# Shaping an antibody against an anti-sigma factor antagonist

An arginine near the end of a helix sits in the middle of this binding site, offering a positive charge, hydrogen-bond donors and a long stem to pack against. It belongs to an anti-sigma factor antagonist from Actinoplanes, possibly represented here by a single domain. The binder is an antibody Fv. All structures and changes in binding described here are computed, not measured.

Target: MSFLHEYEGRYPQDDLAPLVMAVRDVDAVVALAGEIDMDNAAQVRQFLDGVLQREQPRNLVIDMGEVTFLGSAGIHALLHCHTNADRLGSRLEIQHIRPQIQQVLEICGVTDMFHVSV

Starting design: VH: EVKLLESGPGLVQPSQTLSLTCTVSGFSLSNNKVSWVRQPPGKGLEWIAAIWFDDRKDYNSALKSRLSINRDTSKSQVFLKMNSLQTEDTAIYFCTRIDPKDQTQYWGPGTMVTVSS VL: DIQMTQSPPSLSASLGDKVTITCQASQDILDFLAWYQQKPGKAPRQLIRYASTLSLGTPSRFSGSGSGRDFSFSISNVASEDIASYYCLQEFKLDTFGAGTKLEIK

Backbone model:
Amino acid sequence: MSFLHEYEGRYPQDDLAPLVMAVRDVDAVVALAGEIDMDNAAQVRQFLDGVLQREQPRNLVIDMGEVTFLGSAGIHALLHCHTNADRLGSRLEIQHIRPQIQQVLEICGVTDMFHVSV
Amino acid sequence: EVKLLESGPGLVQPSQTLSLTCTVSGFSLSNNKVSWVRQPPGKGLEWIAAIWFDDRKDYNSALKSRLSINRDTSKSQVFLKMNSLQTEDTAIYFCTRIDPKDQTQYWGPGTMVTVSS
Amino acid sequence: DIQMTQSPPSLSASLGDKVTITCQASQDILDFLAWYQQKPGKAPRQLIRYASTLSLGTPSRFSGSGSGRDFSFSISNVASEDIASYYCLQEFKLDTFGAGTKLEIK
Repeated sequence: MSFLHEYEGRYPQDDLAPLVMAVRDVDAVVALAGEIDMDNAAQVRQFLDGVLQREQPRNLVIDMGEVTFLGSAGIHALLHCHTNADRLGSRLEIQHIRPQIQQVLEICGVTDMFHVSV
Repeated sequence: EVKLLESGPGLVQPSQTLSLTCTVSGFSLSNNKVSWVRQPPGKGLEWIAAIWFDDRKDYNSALKSRLSINRDTSKSQVFLKMNSLQTEDTAIYFCTRIDPKDQTQYWGPGTMVTVSS
Repeated sequence: DIQMTQSPPSLSASLGDKVTITCQASQDILDFLAWYQQKPGKAPRQLIRYASTLSLGTPSRFSGSGSGRDFSFSISNVASEDIASYYCLQEFKLDTFGAGTKLEIK
């Protein structure tokens, strides 16, 4: 039976762009929303690493459908999490990536690694 | 308690096929990756292969043409086969696993394989 | 394949010395480098993961640093129980061990 996990994401009250992170399913589906950049990339990595350690999932699915910006620090965080998933024996997959974000990943040469699907 | 235990033939002749078994307990192969590492006597460690929860397989590129890794999840066993054995394949063969919860790497005691005529 | 060049192949040290072992990767591996200790007749034991994070039970006299391609491992205040071979391992893509460093106490 699926159950909700506590949200670990941060809601800035003032000038910062919001980052939302939520686990939607016991199968370790993580929804990300907002902008991922240098200011919050470490929090994204720590959140995803925590899911891998706590849930020990076969698959970790990252739904990026509501991610509107992915900077180089965010790409490194996702690459680090993918590599850590592989090291721990899990499969990381990214879903629902917006075309602009997909173009960034293609330029960086990492789309095959992430098992990206539309 | 997490355990891995290798078993194998001990002595084999060149050109024959090596068959090794890793029997595991304390975790499920349906949720975990298991790897093989070998060490020739007096030499360093060499990663050989891994098998994943979904039967995906990775091999050391230099050995890939001679290797086959498989598993039987119901028996908690992982199998390694290596064809066309040579004397330089003489080594202690270990199976290993990283526990995601504490990130500790667990090793079996290893099994010695001697390739000699 | 990612190659790991470990130096030196052997070290001789006095008790209380500081020793340093290096590994260089043939490509950027981020911080996915571990350090292992192996005593004769035993399976390897992980001392450090993520280049600098001490594994459970690793004494604080062990340390690691580096990222990208260049990594260092140090033992401060070398003790007799540190007689062993030491290996780096890259875990970025597949796995590749360095050739190892044998530490002896004189």

Numbering runs sequentially along each chain and follows no antibody scheme. Binder residues are marked heavy or light, and each mutant is compared with the working design, the best so far.

The central arginine, target Arg87, is met by CDR-H3 and the light chain. On one side, the light chain covers the helix bearing target His80, Thr83 and Asn84. On the other, CDR-H1 and CDR-H2 reach target Arg58, Asp86, Gly89 and Arg91.

## Alanine in place of heavy Trp52

Carrying heavy Ala52, the predicted complex appears more stable than the starting one. The tryptophan, in CDR-H2, lies against target Asp86 and Gly89, whereas alanine makes no lasting contact. Heavy Lys33 also leaves Gly89, but heavy Phe53 gains target Ser90, and heavy Ile98 and Gln103 reach target Leu88. Removing the bulky ring may let the neighboring loops settle differently. This mutant becomes the working design.

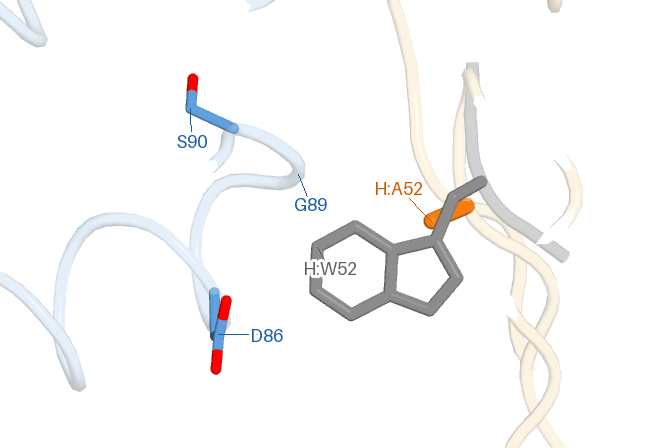
Alanine in place of heavy Trp52 near target Asp86, Gly89 and Ser90, with the old side chain gray, the new one orange and the target blue. Each close-up shows one of several predicted models, with close polar atoms joined by dashes; the discussion ignores those that don't recur across predictions.

## Arginine in place of heavy Phe53, tyrosine in place of light Phe32, leucine in place of light Phe92

This triple mutant is dropped, as its predicted binding is far worse. No reliable pose emerges, so only the old contacts offer clues. Heavy Phe53 rests against target Arg58, Ser90 and Arg91, where another arginine would probably be repelled. Light Phe32 covers target His80, Thr83, Asn84 and Arg87, perhaps leaving little room for a hydroxyl, and light Phe92 touches Thr83. Any of the mutations could be responsible.

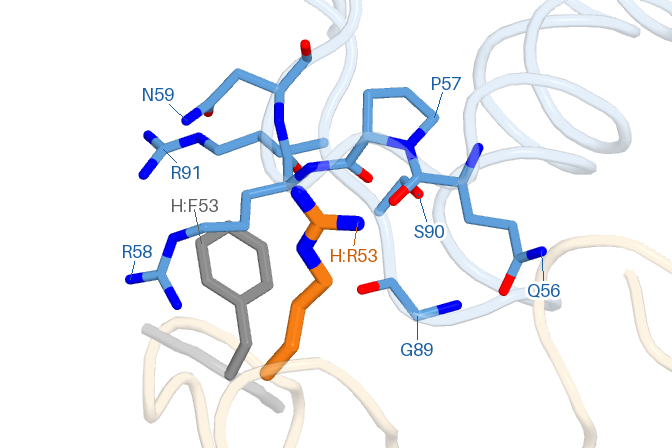
Arginine in place of heavy Phe53, laid onto the earlier pose near target Arg58, Ser90 and Arg91.

## Serine in place of light Asp31, aspartate in place of light Phe32

If these mutations enter CDR-L1, binding is expected to weaken sharply. Light Asp31 forms a salt bridge with target Arg45 and a hydrogen bond to His80, and serine cannot supply its charge. Aspartate at light 32 puts a small charged group where a broad ring covered the helix. Both losses are plausible causes, though the mutant has no dependable pose to inspect.

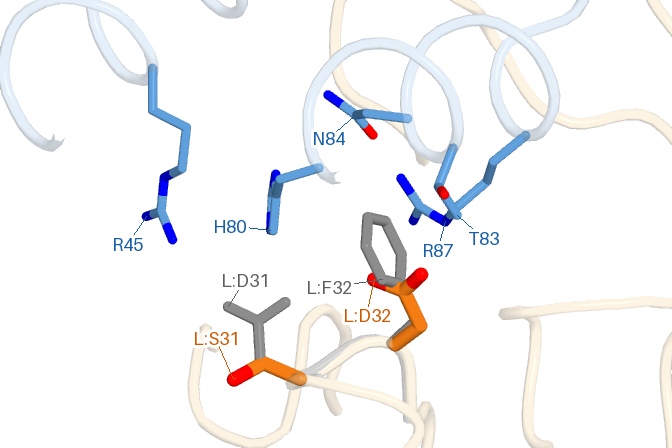
Serine in place of light Asp31 and aspartate in place of light Phe32, laid onto the earlier pose near target Arg45, His80, Thr83, Asn84 and Arg87.

## Arginine in place of heavy Ser30, tyrosine in place of heavy Gln103, tyrosine in place of light Leu30

Predicted binding with these mutations worsens. Heavy Tyr103 hydrogen-bonds to target Asp49 and packs against Gln53, Asn84 and Leu88, but gives up the glutamine's bond to Arg87. Heavy Arg30 loses the backbone hydrogen bond to target Arg58, while light Tyr30 trades target His76 and His80 for Leu79.

Elsewhere, heavy Lys33 gains a salt bridge to target Asp86 but releases the Arg87 backbone, and heavy Phe53 and Asp54 leave Arg91. The new contacts seem not to repay those lost at the target's arginines. The working design stays.

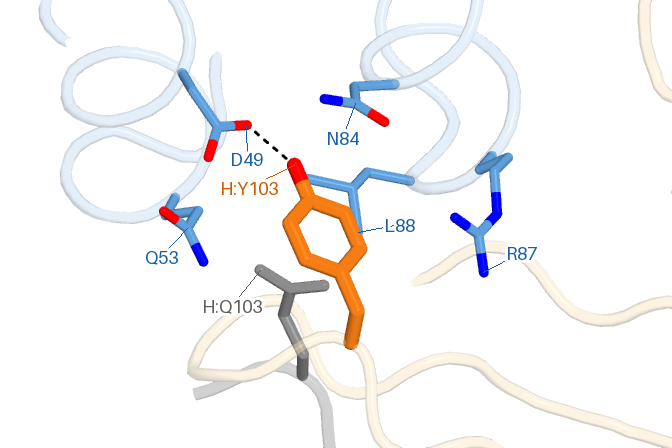
Tyrosine in place of heavy Gln103 among target Asp49, Gln53, Asn84, Arg87 and Leu88.

## Arginine in place of heavy Lys101, tyrosine in place of light Leu30

Carrying heavy Arg101 and light Tyr30, the modelled complex appears far less stable than the working design and has no well-defined pose. Heavy Lys101, in CDR-H3, only grazes target Gln53 and Gln56, and arginine preserves its charge. Light Leu30 fits against target His76 and His80, where tyrosine may be too large. Yet the previous mutant holds a pose with that same tyrosine, so the contacts do not explain so large a loss.

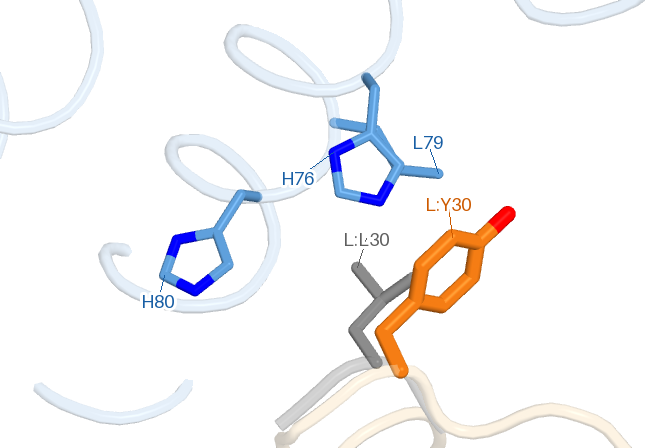
Tyrosine in place of light Leu30, laid onto the earlier pose beside target His76, Leu79 and His80.

## Aspartate in place of heavy Asn31, tryptophan in place of heavy Ala52, threonine in place of heavy Gln103

This mutant is a keeper, predicted to bind better, and becomes the working design. Where heavy Asn31 only brushed target Arg58, aspartate forms a salt bridge, a natural match for that positive patch. Heavy Thr103 packs against target Gln53 and Leu88 and keeps a hydrogen bond to Arg87, now through the backbone.

The restored heavy Trp52 again covers target Asp86 and Gly89. The Ser90 and Leu88 contacts that heavy Phe53 and Ile98 gained with alanine disappear, as does the bond from heavy Lys33 to the Arg87 backbone. Since removing the tryptophan helped earlier, its value may depend on its neighbors, or the other mutations may outweigh its cost.

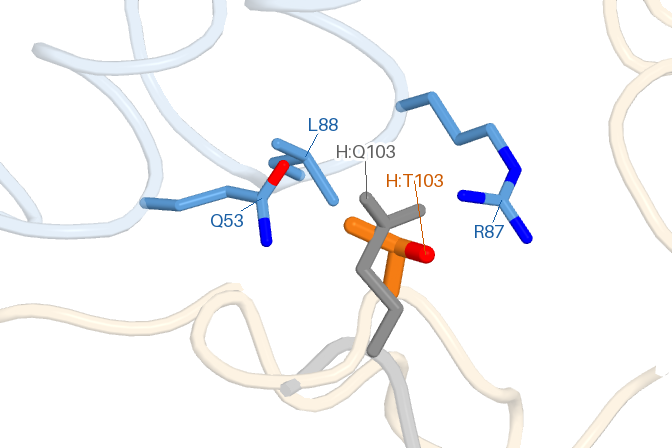
Threonine in place of heavy Gln103 beside target Gln53, Arg87 and Leu88.

## Histidine in place of heavy Phe53, glutamate in place of heavy Pro100, methionine in place of light Phe32

If these mutations are introduced, predicted binding falls steeply and the pose becomes uncertain. Histidine offers a smaller, more polar ring to target Arg58 and Arg91, and methionine lacks the flat face that light Phe32 presents to the helix. Heavy Pro100 touches target Gln56 and probably stiffens CDR-H3, which glutamate would not do. The separate effects cannot be untangled.

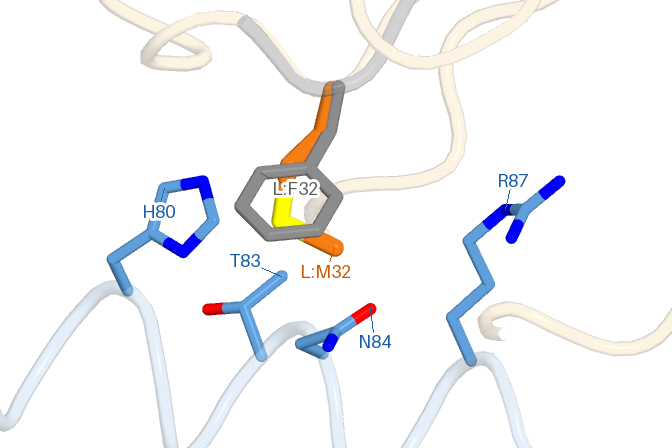
Methionine in place of light Phe32, laid onto the earlier pose against target His80, Thr83, Asn84 and Arg87.

## Aspartate in place of heavy Pro100, isoleucine in place of light Arg49, proline in place of light Tyr50

Computed binding with this set worsens greatly, leaving no trustworthy pose. Light Arg49, a framework residue, has only a glancing contact with target Arg87. Light Tyr50, in CDR-L2, both packs against and hydrogen-bonds to target Asn84 and Arg87. Proline has neither its aromatic ring nor its hydroxyl and may distort the loop. Replacing heavy Pro100, beside target Gln56, could add to the damage.

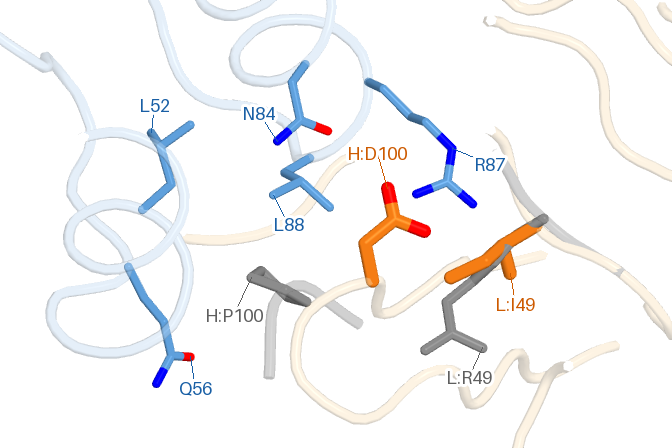
Aspartate in place of heavy Pro100 and isoleucine in place of light Arg49, laid onto the earlier pose near target Gln56, Asn84, Arg87 and Leu88.

## Leucine in place of heavy Phe53, serine in place of heavy Arg56

Carrying heavy Leu53 and Ser56, the complex is predicted to be much less stable, with no settled pose. Heavy Arg56 lies near the like charge of target Arg91, so removing it might seem helpful. Leucine, however, cannot offer target Arg58 and Arg91 the aromatic face on which arginines often stack. That loss is a reasonable suspect, although it is not tested alone.

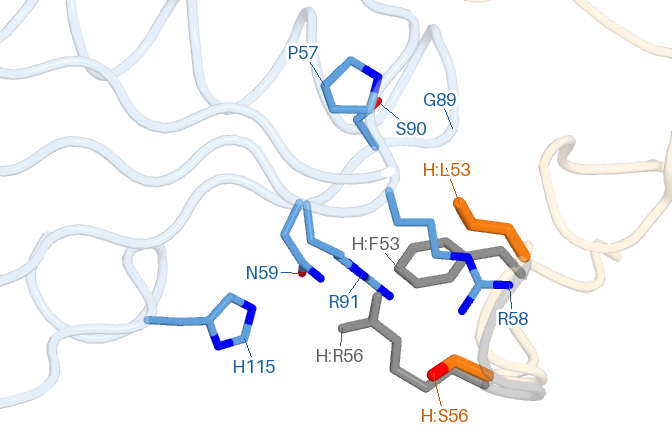
Leucine in place of heavy Phe53 and serine in place of heavy Arg56, laid onto the earlier pose near target Arg58, Ser90 and Arg91.

## Isoleucine in place of heavy Thr104, arginine in place of heavy Gln105

This double mutant is kept as the new working design, with better predicted binding. Neither CDR-H3 position has a persistent target contact before or after, so the contacts do not account for the gain. An indirect effect on the loop's shape is possible.

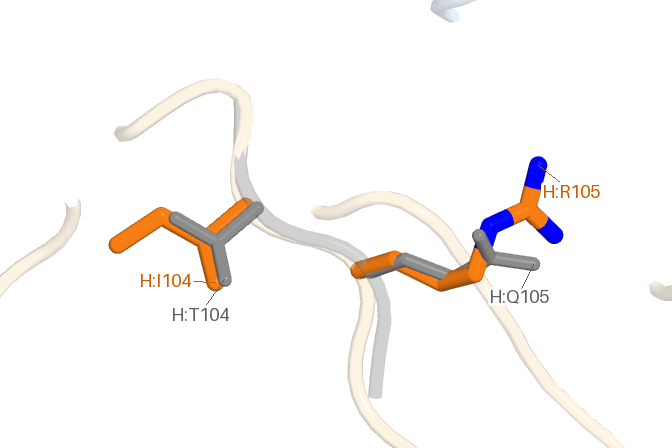
Isoleucine in place of heavy Thr104 and arginine in place of heavy Gln105, with no target residue close enough to be drawn.

## Lysine in place of heavy Ile98, proline in place of light Tyr50

If this pair is introduced, binding is expected to weaken greatly, and no convincing pose is found. Both original residues pack against target Arg87. Lysine would bring a positive charge next to it, while proline again removes the tyrosine's hydrogen bonds to Asn84 and Arg87. Either could spoil the arginine's surroundings.

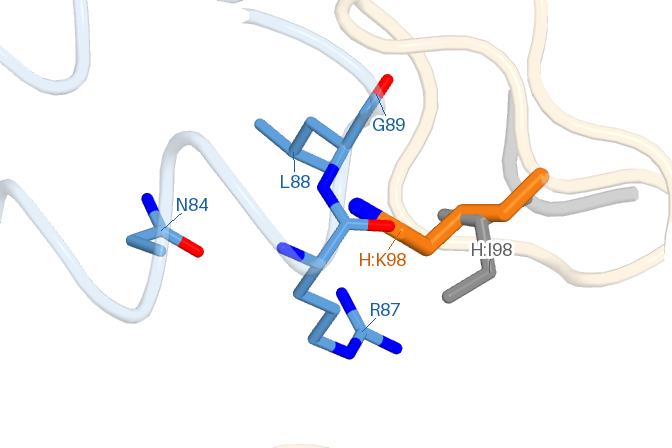
Lysine in place of heavy Ile98, laid onto the earlier pose near target Asn84, Arg87 and Leu88.

## Glutamine in place of heavy Phe53, alanine in place of heavy Asp54, isoleucine in place of light Tyr50

Predicted binding with these substitutions worsens markedly, and the pose is unresolved. Glutamine removes the ring beside target Arg58 and Arg91, and alanine removes a negative charge that only skims Arg91. Isoleucine at light 50 keeps some nonpolar bulk, but its side chain cannot hydrogen-bond to target Asn84 or Arg87. Separate parts of the interface probably suffer together.

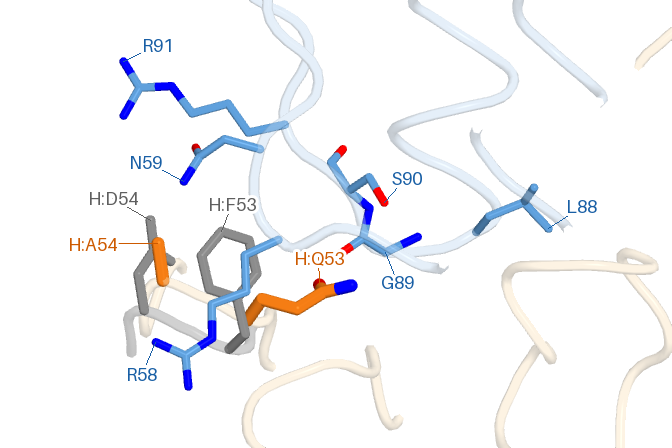
Glutamine in place of heavy Phe53 and alanine in place of heavy Asp54, laid onto the earlier pose near target Arg58, Ser90 and Arg91.

## Isoleucine in place of light Phe32, arginine in place of light Tyr50

Carrying light Ile32 and Arg50, the computed complex appears far less stable than the working design and lacks a reliable pose. Both rings that meet target Asn84 and Arg87 are gone. Branched isoleucine likely covers the helix poorly, and arginine, although able to donate hydrogen bonds, would face a like charge.

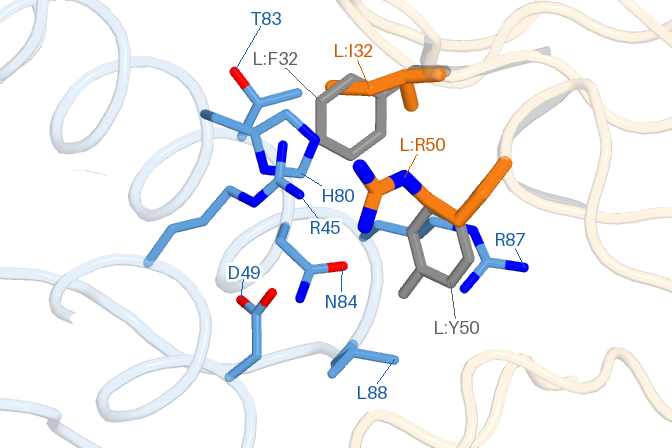
Isoleucine in place of light Phe32 and arginine in place of light Tyr50, laid onto the earlier pose near target His80, Thr83, Asn84 and Arg87.

## Asparagine in place of heavy Lys33

This single mutant is dropped, with far worse predicted binding. The lysine, in CDR-H1, hydrogen-bonds to the backbone of target Asp86 and packs against Gly89. Asparagine bonds to the backbone of both Asp86 and Arg87 but leaves Gly89, as does heavy Trp52. Heavy Thr103 loses its bond to Arg87, and light Tyr50 stops packing there.

Heavy Phe53 gains target Gly89 and Ser90, and heavy Arg56 forms a salt bridge with Asp86, but these evidently do not compensate. Lysine's length and positive charge may suit the exposed carbonyls at the helix end and keep its neighbors in position.

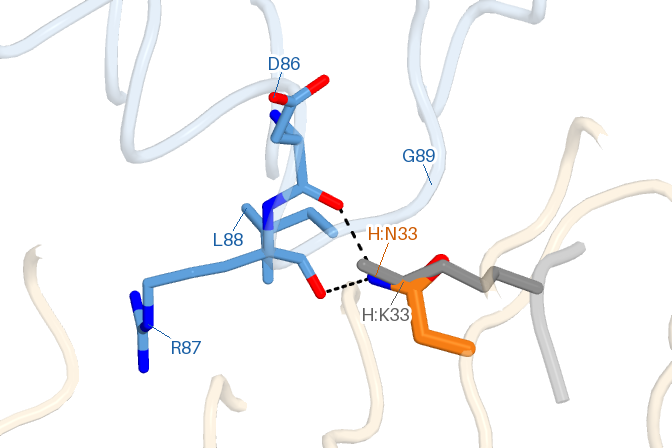
Asparagine in place of heavy Lys33 beside target Asp86, Arg87, Leu88 and Gly89.

## What the target asks of a binder

The best design carries heavy Asp31, Thr103, Ile104 and Arg105, with heavy Trp52 as at the start. It is predicted to bind far better than the starting design, and its interface is modelled with confidence.

Final design: VH: EVKLLESGPGLVQPSQTLSLTCTVSGFSLSDNKVSWVRQPPGKGLEWIAAIWFDDRKDYNSALKSRLSINRDTSKSQVFLKMNSLQTEDTAIYFCTRIDPKDTIRYWGPGTMVTVSS VL: DIQMTQSPPSLSASLGDKVTITCQASQDILDFLAWYQQKPGKAPRQLIRYASTLSLGTPSRFSGSGSGRDFSFSISNVASEDIASYYCLQEFKLDTFGAGTKLEIK

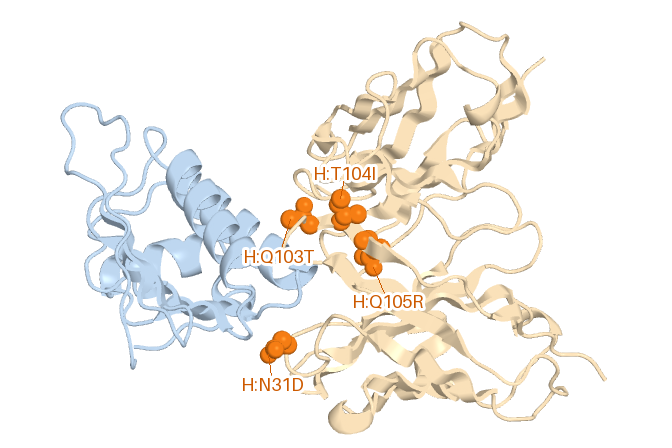
The final complex, with the target pale blue, the binder pale orange and side chains that differ from the start shown as orange spheres.

The predictions favor enclosing target Arg87 with nonpolar heavy Ile98, acidic light Glu91, aromatic light Phe32 and the ring and hydroxyl of light Tyr50. Along the helix, they favor keeping light Leu30 and Asp31 at target His80, and light Phe92 at Thr83. Compact heavy Thr103 fits beside target Gln53 and Leu88, with heavy Pro100 at Gln56.

Toward target Arg58 and Arg91, the favored arrangement is phenylalanine at heavy 53, with a salt bridge from heavy Asp31 and a backbone hydrogen bond from heavy Ser30 to Arg58. The helix end prefers lysine to asparagine at heavy 33, while heavy 52 can accommodate either alanine or tryptophan.

The predictions argue against new positive charges facing the target's arginines, and against replacing heavy Phe53, heavy Pro100, light Phe32 or light Tyr50. Those replacements always come with other mutations, so the case for each residue is suggestive, and only heavy Lys33 has its importance shown in isolation.